Design review of a nanobody against a Hymenobacter OmpH family protein

The starting design is a 118-residue nanobody modelled against a mostly helical patch of its target, an OmpH family outer membrane protein from Hymenobacter. All structures and binding effects here are computed, and none has been measured. Numbering runs sequentially along each chain, without an antibody scheme.

Target: MKNTLYSLLLVGAFFSTSVLATAATNDTPAVAARAKTLTRQIADKTRLSEGQYVKVKQLNLRMLSEVENVKKQLAADPAALDQRLAEVQDHYEWDLAAILWPRQMAVYSEAKASMTALNIR

Starting nanobody: EVQLVESGGGVVQPGGSLRLSCAASGFTLSSYRVYWYRQAAGIERELIATIGPDGSTRYVDSVKGRFTISRDNSENTMYLQMNSLRAEDTGLYYCARSDSGNRYRLYWGQGTLVTVSS

The two are predicted to dock like this:
């Protein structure tokens, strides 16, 4: 549902068809590839179950899409950008901690500096 | 020297309430992110709620609206107010503190038992 809303914001209904269906929350190929890589990095370190893997992949796609939106919206305000990205990361880690077990989450936290796909700054 | 001591567990009927306490010693509670976890028999410990140094709180969906985490800095004590208790809330309840280097490497209390049964 959210992807559909952003895909429909293009100008096609008013003046012409929407030539570019760029949406703030859509799965651009770059975002989807980065989400796949991050999910694998987490799975390799924390040994995700199949159910955890699916949930973590969905979470990573949502988080990385939001990062791209925030960077576009706040490109001219570095202080606000820094604060907003810190909030995105904090919300992400809460959501991740609700999926992972405590021992997996501790492993994630020690390993996250080496997860290049997680570097949102 | 870091200690966390939970108390306030007991037996209650469904729909009842309990207030758990987590008394901290050896550190200042408000300087750390602190958590409540619970563990049902045969299951890993599950995150239920957290309060950060800034006082911000978060809850997992299964307890939202029923449980409230709070902190009394003058008593160096964290609380979990549990209302509308259900059989599924039965378990051993732990408070935990983050480590300064890895906020998900946790220092654990011994736990307090909550039994919700008719």
């Amino acid at each position: 549902m959210k992807n559909t809303l952003y895909s429909l914001l293009l100008v096609g209904a008013f003046f012409s068809t929407s030539v570019l269906a760029t949406a703030a929350t859509n799965d651009t190929p770059a975002v989807a590839a980065r989400a796949k890589t991050l999910t694998r990095q987490i799975a390799d370190k924390t040994r995700l179950s199949e159910g955890q893997y699916v949930k973590v992949k969905q979470l990573n796609l949502r988080m990385l899409s939001e990062v791209e939106n925030v960077k576009k919206q706040l490109a001219a305000d570095p202080a606000a950008l820094d604060q907003r990205l810190a909030e995105v990361q904090d919300h992400y880690e809460w959501d991740l901690a609700a999926i992972l077990w405590p021992r997996q989450m501790a492993v994630y936290s020690e390993a996250k500096a080496s997860m290049t796909a997680l570097n949102i700054r | 020297e870091v200690q966390l001591v939970e108390s306030g567990g007991g037996v209650v009927q469904p729909g009842g309430s309990l207030r758990l306490s987590c008394a901290a010693s050896g550190f200042t509670l408000s300087s750390y992110r602190v958590y409540w976890y619970r563990q049902a028999a045969g299951i890993e410990r599950e995150l239920i709620a957290t309060i950060g140094p800034d006082g911000s709180t978060r809850y997992v969906d299964s307890v939202k609206g029923r449980f409230t985490i709070s902190r009394d800095n003058s008593e160096n004590t964290m609380y979990l107010q549990m209302n509308s208790l259900r059989a599924e809330d039965t378990g051993l309840y732990y408070c935990a503190r983050s480590d300064s280097g890895n906020r998900y490497r946790l220092y654990w209390g011994q736990g307090t038992l909550v039994t919700v049964s008719s």

The nanobody's framework covers a hydrophobic stretch of the target, with Y37 and W108 against target P102 and L47 against target W94 and A97. Framework E44 rests on target W101 and pairs with target R103. In CDR2, T50 and R58 lie on target W94, and R58 also engages target D90 and H91. CDR3 residues N102, R103, Y104 and R105 span the target's acidic D90, E93 and E110, along with its M105, A106 and S109. Each round modifies the best design so far, called the incumbent.

Round 1 tries N102P in CDR3, and predicted affinity is lower. The asparagine hydrogen-bonds to target S109 and the backbone of target A106. Proline has no polar side chain and restricts the loop, but the variant cannot be placed reliably, so the cause is uncertain.

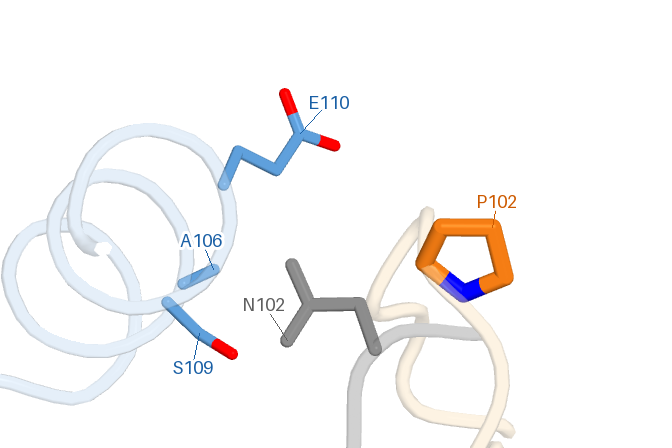
N102P overlaid on the earlier pose, with the old side chain gray, the new one orange and target A106, S109 and E110 blue. Here and below, any dashes link polar atoms that lie close in one sampled model; the text follows the consensus of the predictions, so the two can differ.

In round 2, N102L comes out behind the starting design in the prediction. Leucine is close to asparagine in size but cannot make its side-chain hydrogen bonds to target A106 and S109. That loss may matter here, though there is no dependable pose to confirm it.

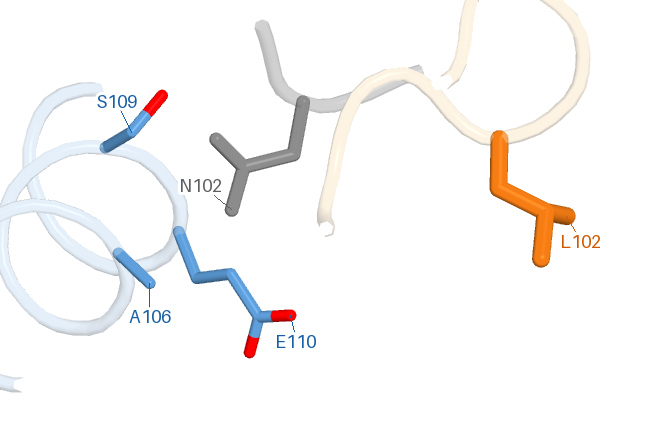
N102L overlaid on the earlier pose, beside target A106, S109 and E110.

The round 3 replacement, R105N in CDR3, is predicted to be neutral. A salt bridge to target E110 gives way to glancing contact with target A106 and E110, suggesting that this charge pair adds little. The arginine stays.

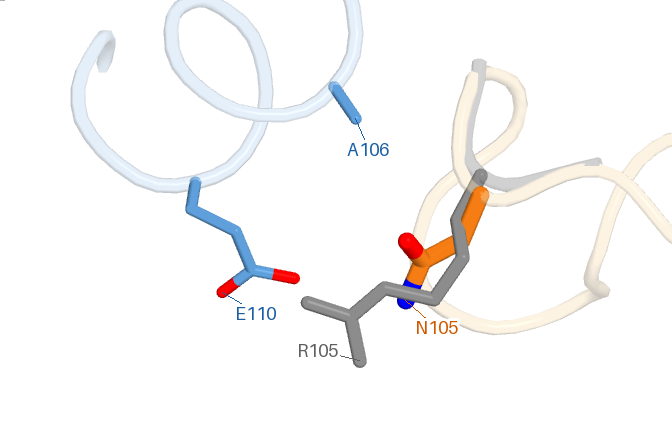
R105N near target A106 and E110, with the old binder overlaid on the new pose.

Round 4 tests Y104K in CDR3, which is predicted to destabilize the complex. The tyrosine hydrogen-bonds to target E93 and lies against target E93, M105 and S109. Lysine could in principle pair with the glutamate, but its placement is unresolved. A flexible charged chain may be a poor substitute for a broad ring.

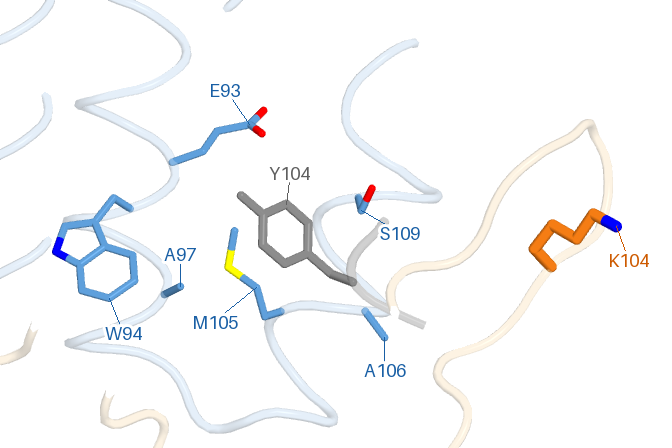
Y104K overlaid on the earlier pose, among target E93, A97, M105 and S109.

With Y104W in round 5, predicted affinity is much higher. Tryptophan keeps the hydrogen bond to target E93 and the packing against target M105 and S109, and it also reaches target A97. The larger ring probably covers this helical surface more fully while still offering a hydrogen-bond donor. This variant becomes the incumbent.

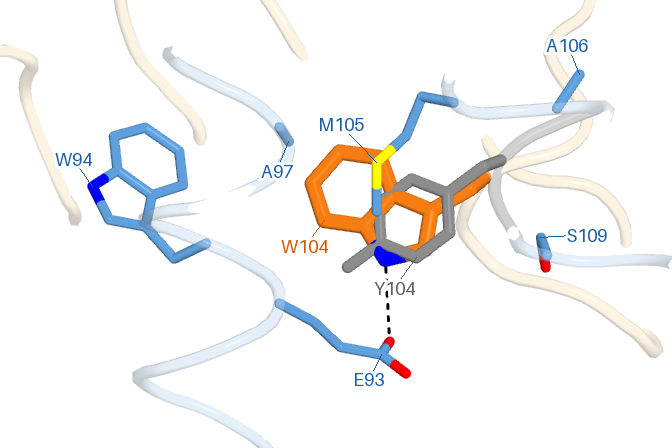
Y104W among target E93, A97, M105 and S109.

Round 6 makes T50I in CDR2 and leaves predicted affinity about the same. Either side chain sits against target W94, so extra hydrophobicity seems to offer little. Binder N102 picks up a hydrogen bond to target E110 without evident benefit, and the incumbent stands.

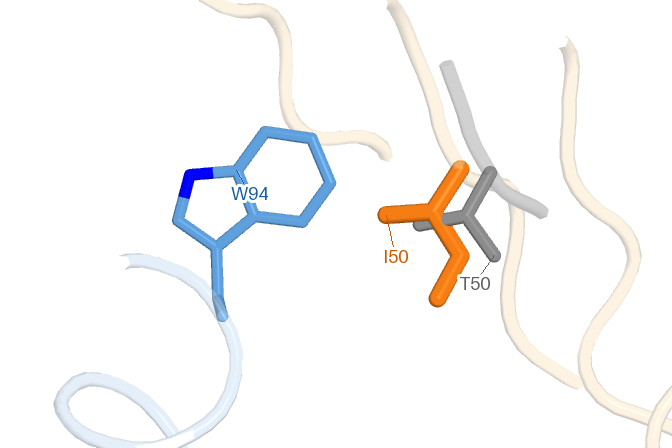
T50I beside target W94.

R58K, in round 7, comes out level in the prediction and is not kept. Lysine at this CDR2 position preserves the hydrogen bond to target H91 and the contact with target W94, but no longer packs against the histidine. New contacts from binder L47 to target A98 and binder N102 to target E110 may offset that loss.

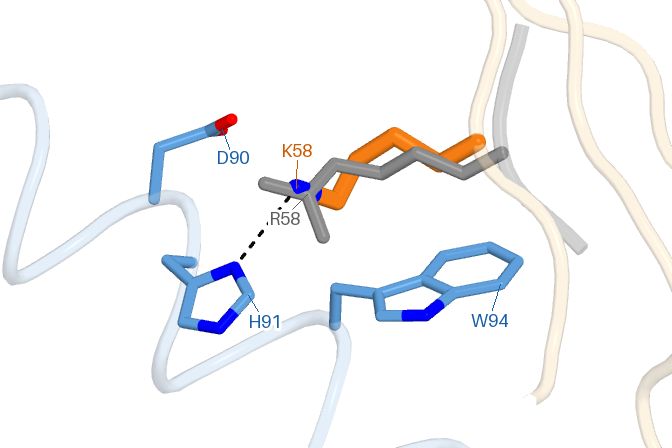
R58K with target D90, H91 and W94.

In round 8, T50Q is predicted to stabilize the complex. Glutamine lies against target W94, as threonine and isoleucine do, so that contact does not explain the gain. However, R33 in the binder's CDR1 now forms a salt bridge with target D90, which suggests an indirect effect on how the nanobody sits. Q50 joins W104 in the incumbent.

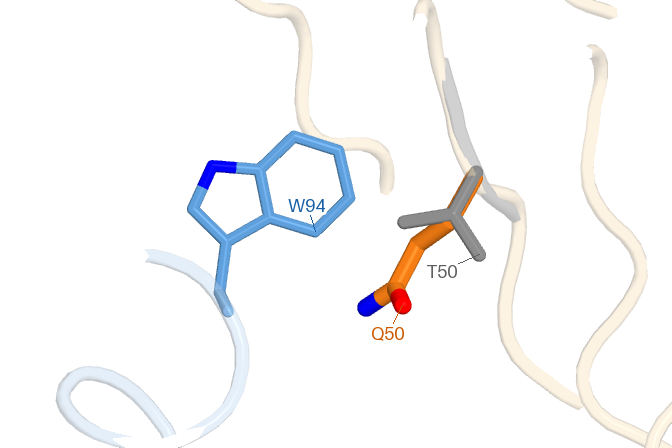
T50Q beside target W94, with the old binder overlaid on the new pose.

Round 9 applies W104Y, which is predicted to be strongly deleterious. Tyrosine still meets target M105 and S109 but loses the hydrogen bond to target E93 and the packing against target E93 and A97. Binder R33 also loses its salt bridge with target D90, while binder R58 gains a hydrogen bond to that residue's backbone. The tryptophan, which stays, may therefore help seat other parts of the interface.

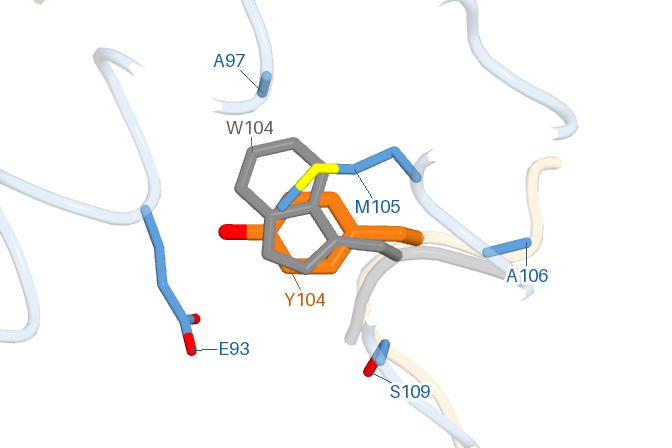
W104Y among target E93, A97, M105 and S109.

Round 10 brings R103K to CDR3, with little change in predicted affinity. In the incumbent the arginine pairs with target D90, whereas lysine pairs with both D90 and E93. The added salt bridge brings no apparent advantage, and the arginine is retained.

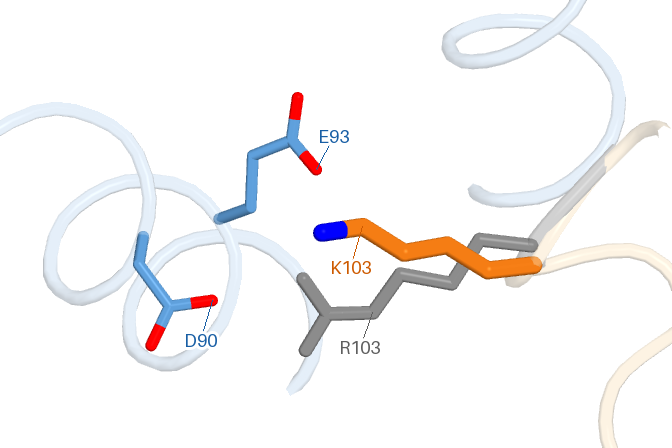
R103K with target D90 and E93.

G52K, the CDR2 replacement in round 11, is predicted to be beneficial. Glycine makes no lasting contact with the target, while lysine reaches target D90 and forms a salt bridge. The gain plausibly comes from bringing a complementary charge to this acidic spot from a previously unused position. The incumbent now carries T50Q/G52K/Y104W.

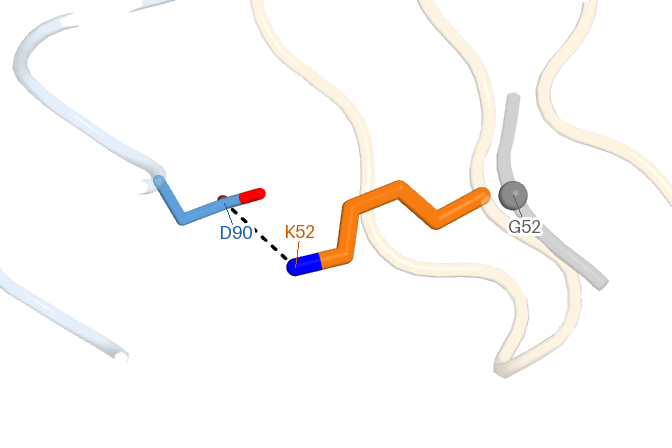
G52K beside target D90.

Round 12 tests W104Y on this new incumbent, and the variant comes out behind in the prediction. Tyrosine rests against target E93, M105 and S109 but lacks the hydrogen bond to E93 and the reach to target A97. A new hydrogen bond from binder N102 to target E110 apparently does not compensate. The penalty is smaller than in round 9, perhaps because binder K52 helps hold the pose.

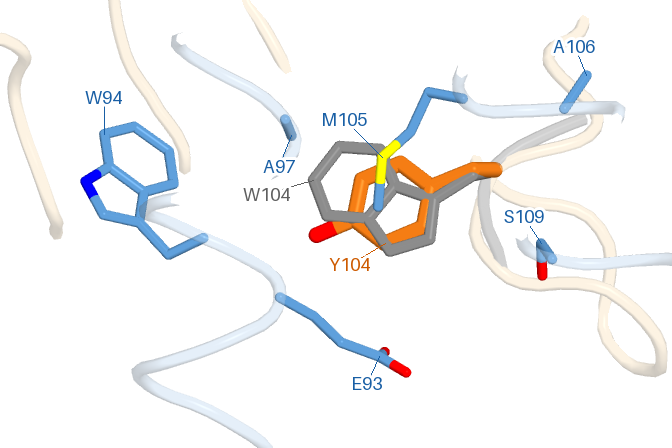
W104Y with target E93, W94, A97, M105 and S109.

In round 13, N102F is predicted to be neutral and is not adopted. The hydrogen bond to target S109 is exchanged for packing against target E110, and binder L47 loses contact with target A98. A polar side chain thus seems dispensable here in this incumbent. The contrast with proline and leucine could reflect either the side chains or the replacements made since.

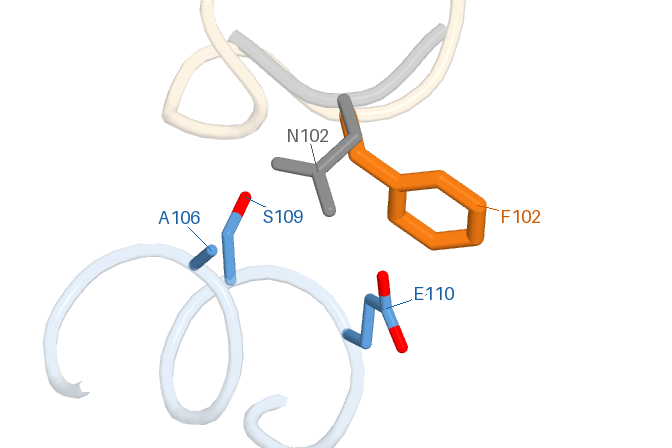
N102F near target A106, S109 and E110.

Round 14 tries R103F, and predicted affinity holds steady. The salt bridges to target D90 and E93 disappear, and phenylalanine finds no consistent partner. Meanwhile binder W104 gains contact with target W94, and binder N102 hydrogen-bonds to target E110. Either the bridges contribute little or these contacts make up for them, and the incumbent remains.

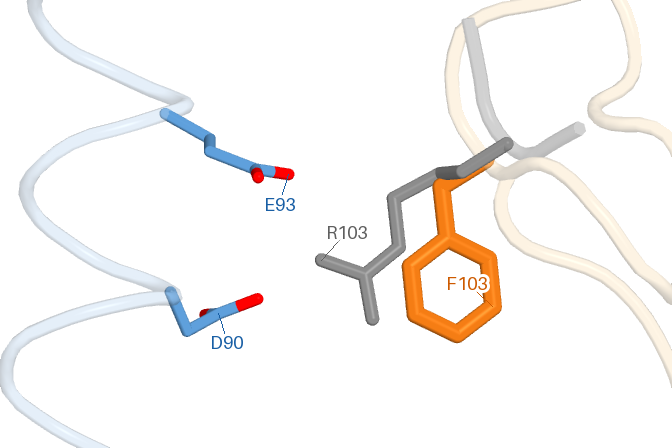
R103F with target D90 and E93.

N102H, in round 15, roughly ties with the incumbent in the prediction and is set aside. Like phenylalanine, histidine gives up the hydrogen bond to target S109 and leans on target E110. With either ring the exchange appears even.

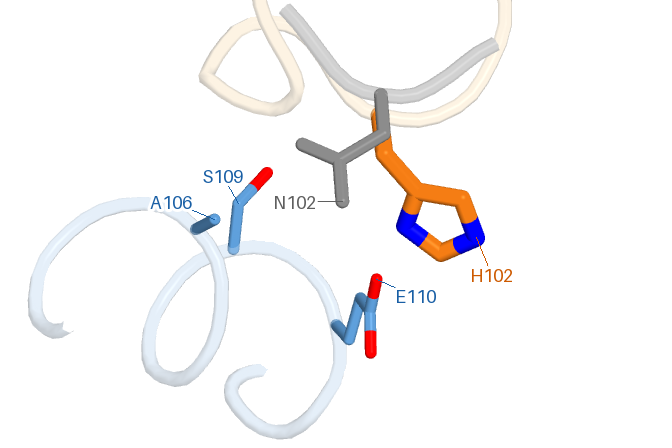
N102H near target A106, S109 and E110.

Round 16 makes R103N, which is predicted neither to stabilize nor to destabilize the complex. Asparagine loses the salt bridges to target D90 and E93 and only grazes target S109, while binder N102 and W104 gain the same contacts as in round 14. The arginine is kept, although its charge again looks optional.

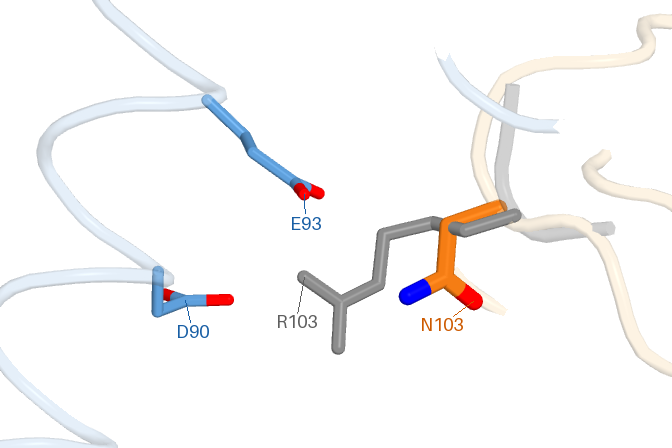
R103N with target D90 and E93.

With R105Y in round 17, predicted affinity is essentially unchanged. In this incumbent the arginine only brushes target A106 and E110, whereas tyrosine packs against the alanine and hydrogen-bonds to the glutamate. The contacts do not explain why this closer fit brings no gain, and the replacement is not carried forward.

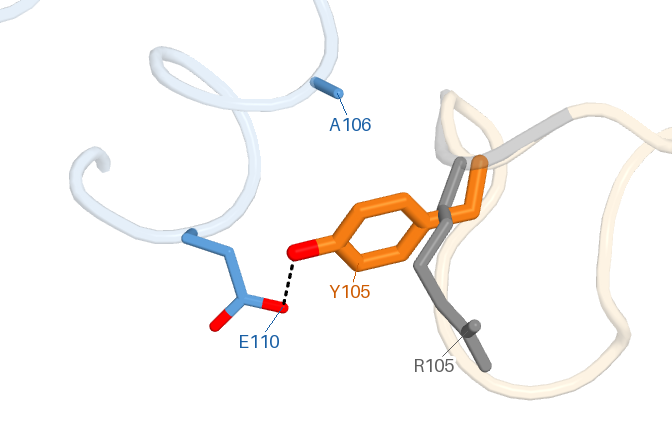
R105Y beside target A106 and E110.

Round 18 tests Y59A in CDR2, which is predicted to be neutral. Both side chains have only marginal contact with target W94, so the ring probably contributes little to the interface. The incumbent is unchanged.

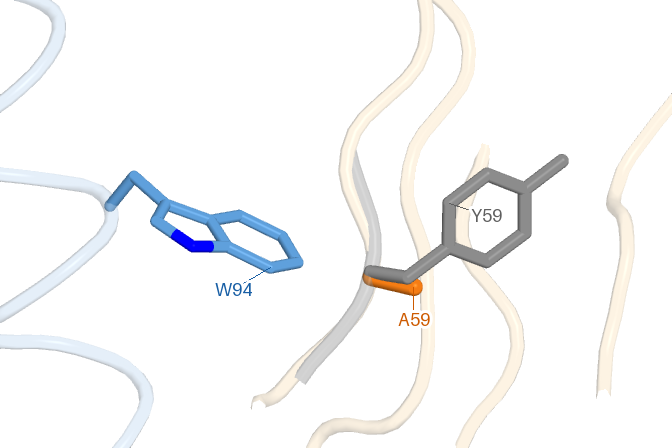
Y59A near target W94.

The best design overall is the round 11 variant, T50Q/G52K/Y104W. Its predicted affinity is much higher than that of the starting design, and its interface is modelled with confidence.

Final nanobody: EVQLVESGGGVVQPGGSLRLSCAASGFTLSSYRVYWYRQAAGIERELIAQIKPDGSTRYVDSVKGRFTISRDNSENTMYLQMNSLRAEDTGLYYCARSDSGNRWRLYWGQGTLVTVSS

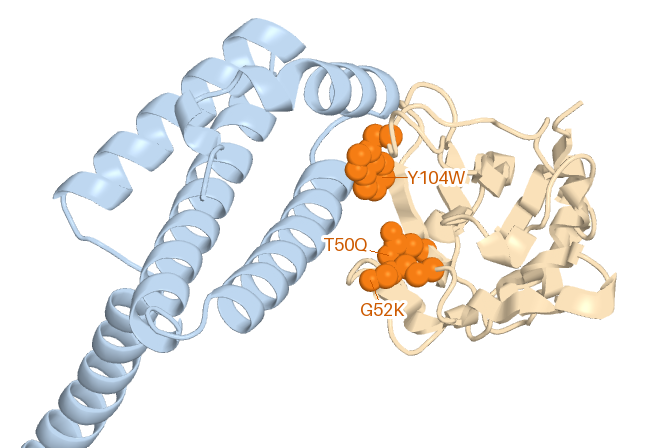
The final complex, with the target pale blue, the nanobody pale orange and the side chains changed by T50Q/G52K/Y104W as orange spheres.

Against this target, the predictions most clearly favor tryptophan at binder position 104, where a large ring can lie across target A97, M105 and S109 while hydrogen-bonding to target E93. They also favor lysine at binder position 52, which joins binder R33, R58 and R103 around target D90. At binder position 50, beside target W94, glutamine is preferred to threonine or isoleucine, possibly for an indirect reason. Framework Y37, E44, L47 and W108 cover the target's hydrophobic stretch from W94 to P102 in both the starting and final models, though no round tests them.

The predictions argue against lysine or tyrosine at binder position 104 and, at least in the starting design, against proline or leucine at 102. They tolerate the replacements tried at binder positions 58, 59, 103 and 105, and phenylalanine or histidine at 102 in the final design. An extra modelled salt bridge or hydrogen bond at these tolerant positions brings no predicted gain, so the features to preserve first are the binder's W104, K52 and Q50.